User: Which surface of COP9 signalosome complex subunit 8 from Pulicidae does this 66-residue minibinder cover?

Target: MEESLNVLTADLEAQELKIATSNGTPTADLYSKLLALYLYRDELCSAKFLWQRIPEQVKSENPELASIWAVGKCIWLRDYKGIYQALKKTWSEHVSDIMKKVEEMIRTRAINLITQAYSCVSLETVAEMTGLSDEQVIATCMEKGWDVDNTTRMVTPKKPKVELTSGTTSEDQLFKLTEFVSFLEN

Starting binder: MSKKLEKVLFHVIIMYIQEKNKNPSADSKELLKEVFDEEFKDFKIFQDEEEAREFKDYQKFMLKKV

Predicted complex (target, then binder):
């Protein structure tokens, strides 16, 4: 699932570049998908860059773009109430599945942050950060083995298993982009 | 090189191409420099001095290529 969305992101980036070199303008569909995918991938800088390069006419003609960007702004501010409120929108068919995944990934990141940041945290705070009801928070805690004290309404998270991530350099991609610009000047 | 810098460069290249398409006779070095300088003004992109330094090093590298 995540790997297929990474491939789609790279494909849309390649399409944007190709359209630009042909003196064209990407469709609103391409922009909205790419913007949503950047939010899904937690690439907020890329999302901001994309927002900057979308022509103003495309933005004005396609208000869904601003709605997607509003989610990104709330993520940047770590405004969880705002994030889930901005996500309560009916999304067009071409981004609906991606925006659903954005909400799921934001919730997953919030849960991971809670385990790292708190030894003890109120149920109310967990509900706010995850966009879940009290009942859903309790169910999630039971599923993850977190302790919930119903009298104090306090949650004791359990630390997740530490996973190593391998990094791969992308210097080849940057050199290819650099050479592409040089080619255009010839 | 950081993945963040890769994304900045992609953005700069797209912006450069868009501006070159609007004015094909523009001097390529001047236009690329202007795009780089404008994007550097957005300090929220760079969260520490090392990232800002990498961006400027890449600016020098790219200006040699055009």
């Amino acid at each position: 699932m995540e790997e297929s969305l990474n491939v789609l992101t790279a494909d849309l980036e390649a399409q944007e570049l190709k359209i630009a070199t042909s003196n064209g303008t990407p469709t609103a569909d391409l922009y909205s998908k790419l913007l949503a995918l950047y939010l899904y991938r937690d690439e907020l800088c890329s999302a901001k860059f994309l927002w900057q390069r979308i022509p103003e006419q495309v933005k004005s003609e396609n208000p869904e773009l601003a709605s997607i960007w509003a989610v990104g702004k709330c993520i940047w501010l770590r405004d969880y109430k705002g994030i889930y409120q901005a996500l309560k929108k009916t999304w067009s068919e071409h981004v609906s599945d991606i925006m659903k995944k954005v909400e799921e990934m934001i919730r997953t990141r919030a849960i991971n942050l809670i385990t790292q940041a708190y030894s003890c945290v109120s149920l109310e705070t967990v509900a706010e950060m995850t966009g879940l009801s009290d009942e859903q928070v309790i169910a999630t805690c039971m599923e993850k083995g977190w302790d919930v004290d119903n009298t104090t309404r306090m949650v004791t998270p359990k630390k997740p298993k530490v996973e190593l991530t391998s990094g791969t350099t992308s210097e080849d991609q940057l050199f290819k982009l650099t050479e592409f610009v040089s080619f255009l000047e010839n | 090189m950081s993945k963040k810098l890769e994304k900045v460069l992609f953005h700069v290249i797209i912006m450069y191409i868009q501006e070159k398409n609007k004015n094909p006779s523009a001097d390529s070095k001047e236009l690329l420099k202007e795009v780089f300088d404008e994007e550097f003004k957005d300090f929220k992109i760079f969260q520490d001095e090392e990232e800002a330094r990498e961006f400027k090093d890449y600016q020098k590298f790219m200006l040699k290529k055009v």

Reply: Its first helix lies across a mostly helical patch that includes the target's Glu13, Leu17, Ala20, Phe49 and Arg53. The binder also reaches the target's C-terminal stretch, from Leu174 to Glu185. All structures and binding effects here are computed from modelled interfaces, not measured.

User: What does the first candidate, Phe46Tyr/Arg53Lys in the binder, do?

Reply: Predicted binding is unchanged. Neither this loop position nor the binder's own residue 53, in helix 3, keeps hold of the target before or after. The starting sequence remains the working design.

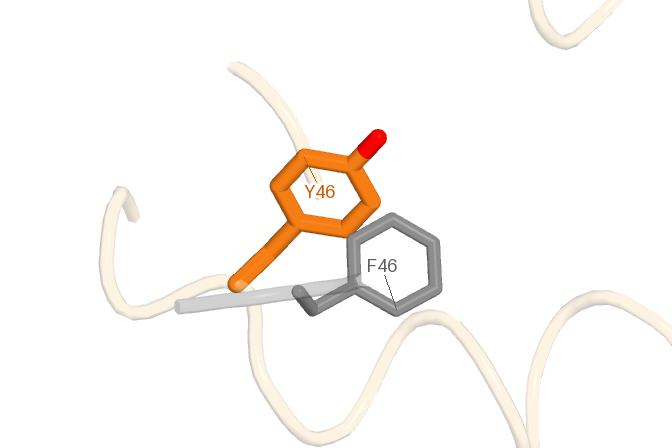
Phe46Tyr, with no target residue near enough to draw; close-ups show old side chains gray, new ones orange and target residues blue. Here and below, any dashes link polar atoms that lie close in one sampled model; some don't hold up in repeat predictions, and the text doesn't count them.

User: And Ile45Phe/Lys65Glu?

Reply: Predicted binding stays about level, so neither change is kept. Loop residue 45 trades the target's Phe49 for Cys45, perhaps an even hydrophobic exchange. In helix 3, residue 65 loses only a glancing touch with the target's Thr178 and Ser182.

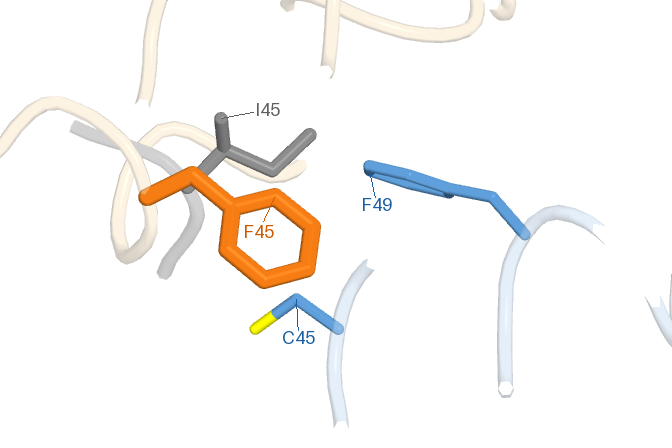
Ile45Phe beside the target's Cys45 and Phe49.

User: How does Tyr16Phe/Lys44Phe fare?

Reply: Predicted binding is much the same. Residue 16 loses its hydroxyl, its hydrogen bond to the target's Glu185 and its contact with Val181, while Phe44 finds no partner. The binder's Phe43 settles against the target's Lys48, Phe49 and Gln52, which may compensate. The working design stands.

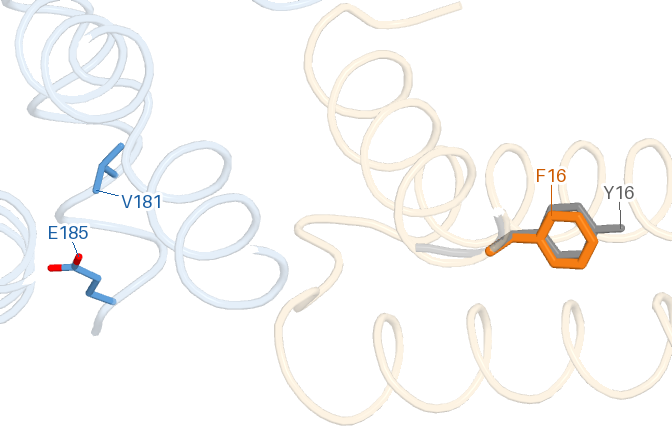
Tyr16Phe with the target's Val181 and Glu185.

User: What about Lys7Arg/Glu39Gln?

Reply: This leaves predicted binding essentially unchanged, and the pair is dropped. Arginine keeps the positive charge in helix 1, forming the same salt bridges to the target's Glu13 and Glu43. Residue 39 only grazes the target's Phe49 and Gln52 either way.

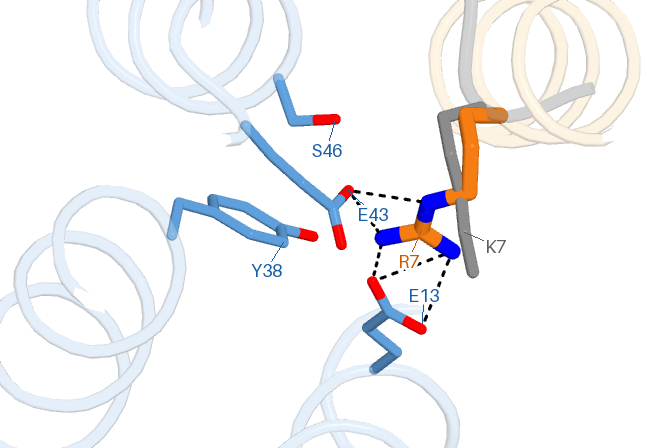
Lys7Arg among the target's Glu13, Tyr38, Glu43 and Ser46.

User: What happens with His11Glu/Met62Tyr?

Reply: The pair is predicted to weaken binding severely and is discarded. The binder's His11 rests against the target's Phe49 and Arg53 and hydrogen-bonds to Gln52 and Arg53, while Met62 meets the target's Thr178. The variant cannot be placed reliably, so its contacts are unknown. Losing the histidine ring is a plausible cause, though Tyr62 could contribute.

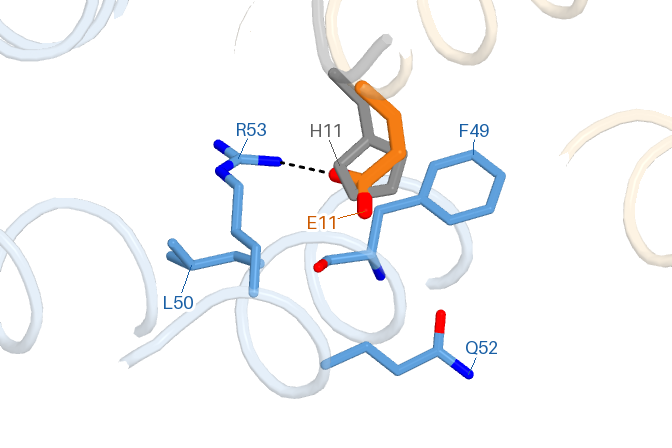
His11Glu near the target's Phe49, Gln52 and Arg53.

User: And Ser28Trp/Lys65Thr?

Reply: Predicted binding is reduced, so the working design stays. Ser28, in helix 2, hydrogen-bonds to the target's Glu185, whereas the bulky tryptophan makes no lasting contact. Residue 65 loses its faint contacts, as it does harmlessly with glutamate, which makes Trp28 the likelier culprit.

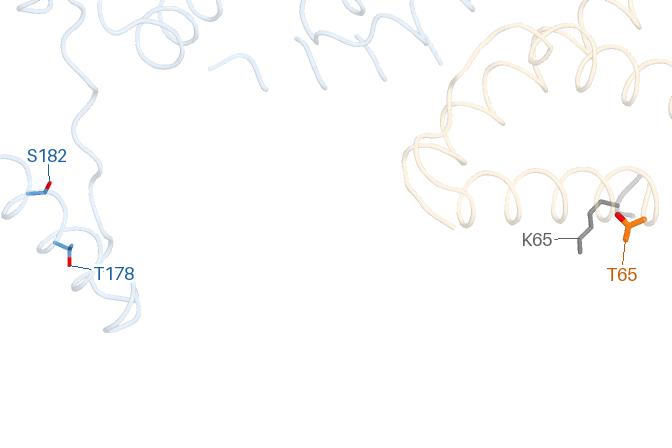
Lys65Thr with the target's Thr178 and Ser182.

User: What does Glu6Arg/Val8Phe do in helix 1?

Reply: It is predicted to improve binding, and this candidate becomes the working design. Phe8 offers the target's Phe49 an aromatic ring in place of a small valine, and as the binder resettles, its Phe43 meets Phe49 too. Arg6 gives up a marginal contact with the target's Ser170 and Glu171. Better hydrophobic cover of Phe49 may explain the gain, but neither change is tested alone.

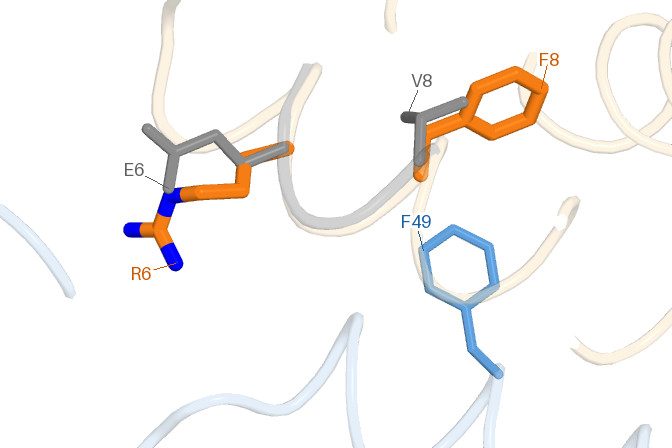
Glu6Arg/Val8Phe with the target's Phe49.

User: From there, how about Ile17Leu/Asn21Arg?

Reply: Predicted binding holds steady, and neither is adopted. Leucine covers the target's Ala20 and Thr21 as isoleucine does. Residue 21 exchanges a hydrogen bond to the target's Ala20 backbone for bonds to the backbone of Asn23 and Gly24.

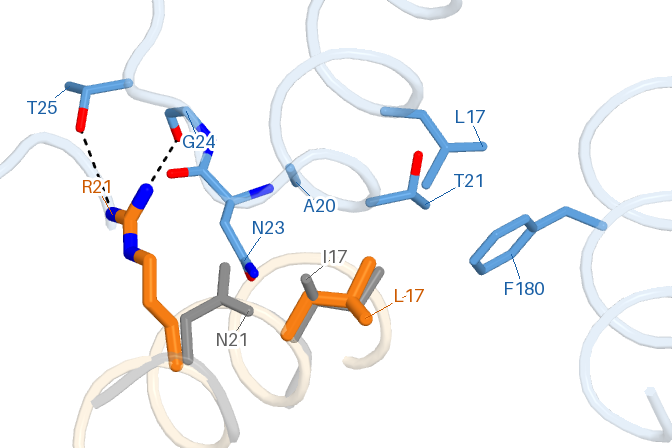
Ile17Leu/Asn21Arg near the target's Ala20, Thr21, Asn23 and Gly24.

User: And Asn21Arg/Phe43Tyr?

Reply: There is no clear change in predicted binding, so the working design stays. Arg21 hydrogen-bonds to the target's Ala20, Asn23 and Gly24, and Tyr43 touches the target's Cys45 as well as Phe49. The binder's Met62 gains the target's Leu184, while Ile17 loses Thr21. The extra contacts bring no evident benefit.

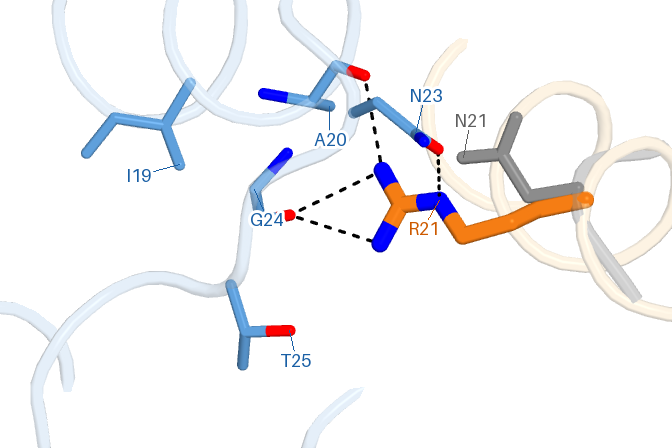
Asn21Arg beside the target's Ala20, Asn23 and Gly24.

User: What comes of Phe43Ile/Ile45Gln?

Reply: This candidate is predicted to strengthen binding and takes over as the working design. Ile43, in helix 2, only brushes the target's Phe49, where phenylalanine sits firmly against it. Residue 45 has no persistent partner before or after. The contacts do not explain the gain, although a polar glutamine may suit a loop position that is not buried against the target.

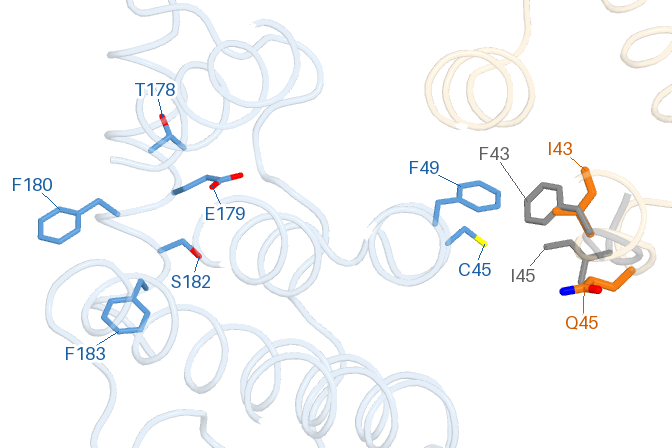
Phe43Ile/Ile45Gln with target residues including Cys45 and Phe49.

User: Next, Lys4Leu/Ile43Tyr?

Reply: Predicted binding is reduced, and the pair is left behind. Leu4 reaches the target's Cys45, and Tyr43 restores fuller contact with Phe49. In the altered fit, the binder's Lys7 gains a salt bridge to the target's Glu13 but also approaches the like-charged Arg41.

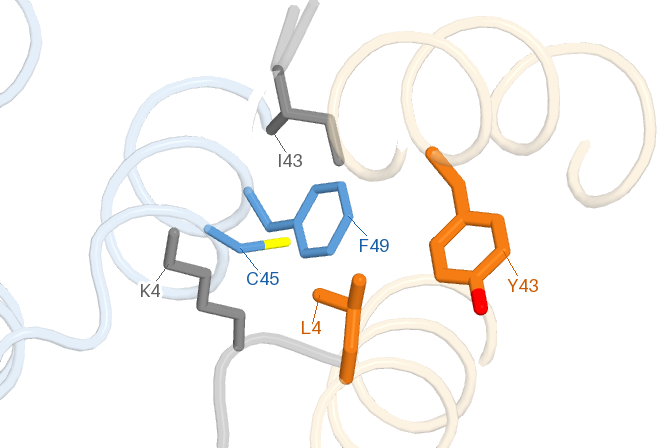
Lys4Leu/Ile43Tyr with the target's Cys45 and Phe49.

User: And Lys41Glu/Ile43Tyr?

Reply: This too is predicted to impair binding and is not kept. Residue 41 stays clear of the target, and Tyr43 again leans on the target's Phe49. Tyrosine is common to both losses and roughly matches phenylalanine earlier, suggesting that position 43 prefers isoleucine to an aromatic ring, though no candidate isolates it.

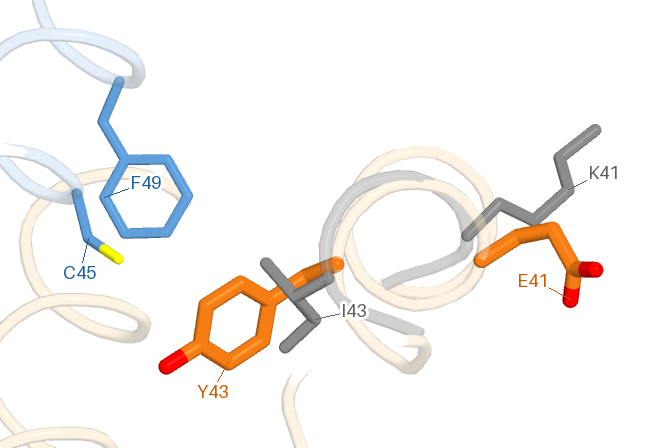
Lys41Glu/Ile43Tyr near the target's Cys45 and Phe49.

User: What about Gln45Glu/Phe46Tyr?

Reply: Predicted binding hardly moves, and the working design is retained. Neither loop residue engages the target consistently, which may be why an added charge and hydroxyl are tolerated.

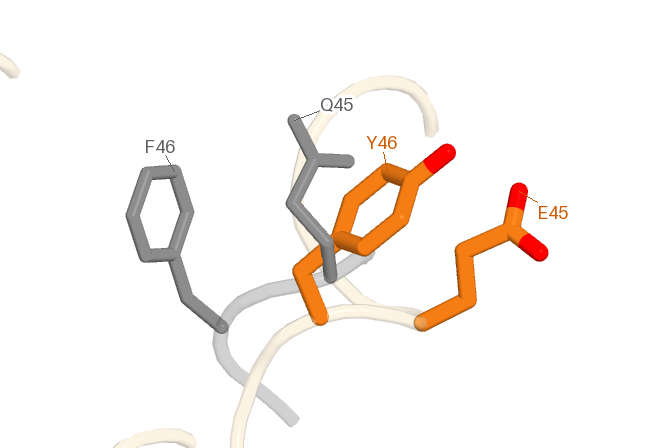
Gln45Glu/Phe46Tyr, with no target residue close enough to show.

User: How does His11Lys/Ile14Arg turn out?

Reply: Predicted binding is sharply reduced, so both changes are dropped. His11 holds the target's Phe49 and Arg53, and Ile14 nestles against the target's Glu16, Leu17 and Arg53. No trustworthy bound arrangement emerges for the variant. Two positive side chains beside Arg53 could repel it while spoiling the close fit.

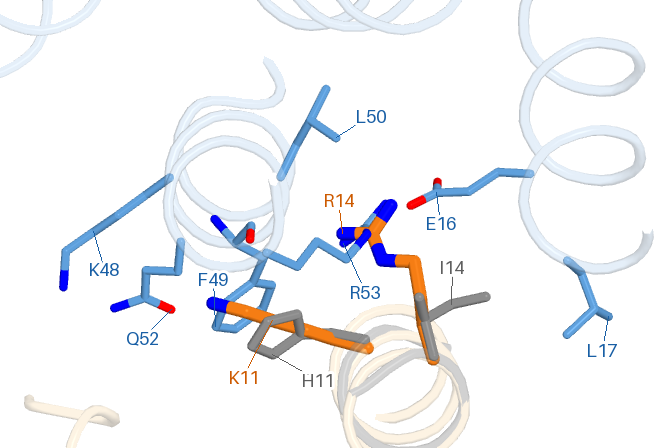
His11Lys/Ile14Arg near the target's Glu16, Leu17, Phe49 and Arg53.

User: And Phe10Tyr/Phe46Gln?

Reply: The pair is predicted to weaken binding, leaving the working design in place. Tyr10 keeps phenylalanine's contacts with the target's Glu13 and Arg53 and adds hydrogen bonds to Glu16 and the Glu13 backbone. Gln46 reaches the target's Lys48 and Phe49. However, the binder docks differently, so these contacts may come at the cost of a better overall fit.

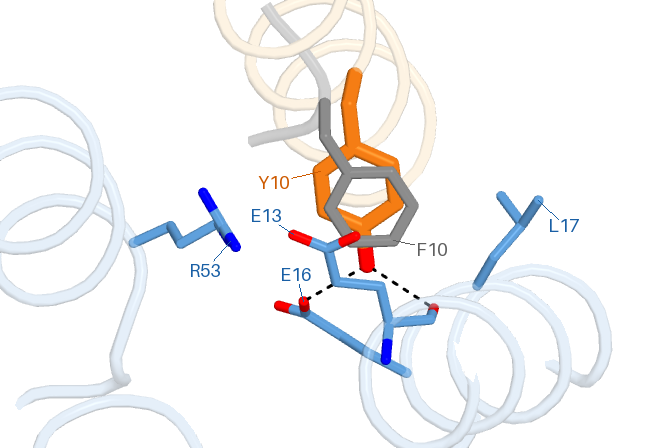
Phe10Tyr with the target's Glu13, Glu16, Leu17 and Arg53.

User: What does Phe8Tyr/Ile14Thr do?

Reply: It is predicted to impair binding greatly and is set aside. Tyr8 presses against the target's Phe49, which Phe8 only skims in the working design. Thr14 keeps the target's Glu16 and Arg53 but loses Leu17. A smaller, polar side chain probably leaves that hydrophobic spot poorly covered, although Tyr8 may share the blame.

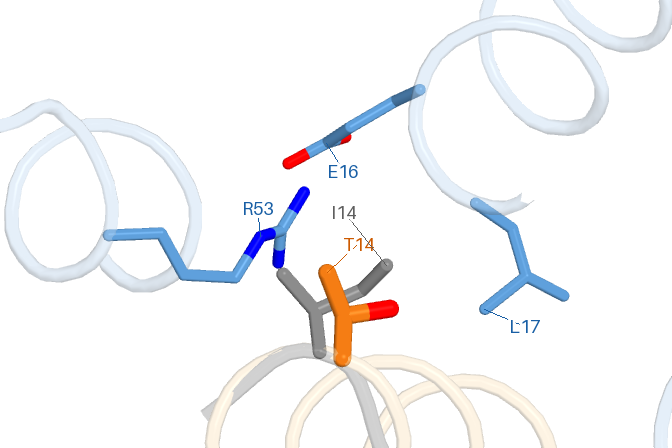
Ile14Thr with the target's Glu16, Leu17 and Arg53.

User: Which design comes out best overall?

Reply: The one carrying Glu6Arg/Val8Phe/Phe43Ile/Ile45Gln, which has a confidently modelled interface and is predicted to bind better than the start.

Final binder: MSKKLRKFLFHVIIMYIQEKNKNPSADSKELLKEVFDEEFKDIKQFQDEEEAREFKDYQKFMLKKV

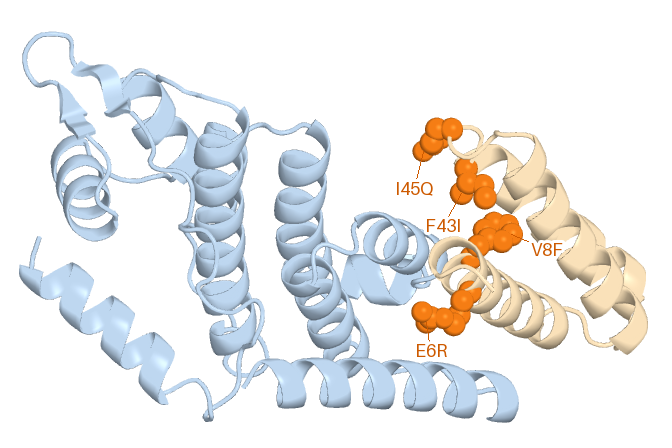
The final complex, with the target pale blue, the binder pale orange and side chains that differ from the start as orange spheres.

User: So what does this target want from a binder?

Reply: The predictions favor one helix laid across the target's Leu17, Phe49 and Arg53; the initial contacts with its C-terminal stretch are no longer steady in the final model. The binder's Phe10, His11, Ile14 and Met15 surround the target's Arg53. Histidine at 11 supplies both a ring and a hydrogen bond, and isoleucine at 14 covers the target's Leu17. Every candidate altering either loses heavily in predicted binding, though always alongside a second change.

Around that core, the models support a positive residue at 7 for the target's Glu43, an aliphatic one at 17 for Ala20 and Thr21, and hydrogen-bond donors at 18 and 21 for the target's backbone. They also favor Arg6 with Phe8, and Ile43 with Gln45, as pairs. They argue against a charge at 11, a polar or charged residue at 14 and, more tentatively, tyrosine at 10 or 43, even where it adds contacts.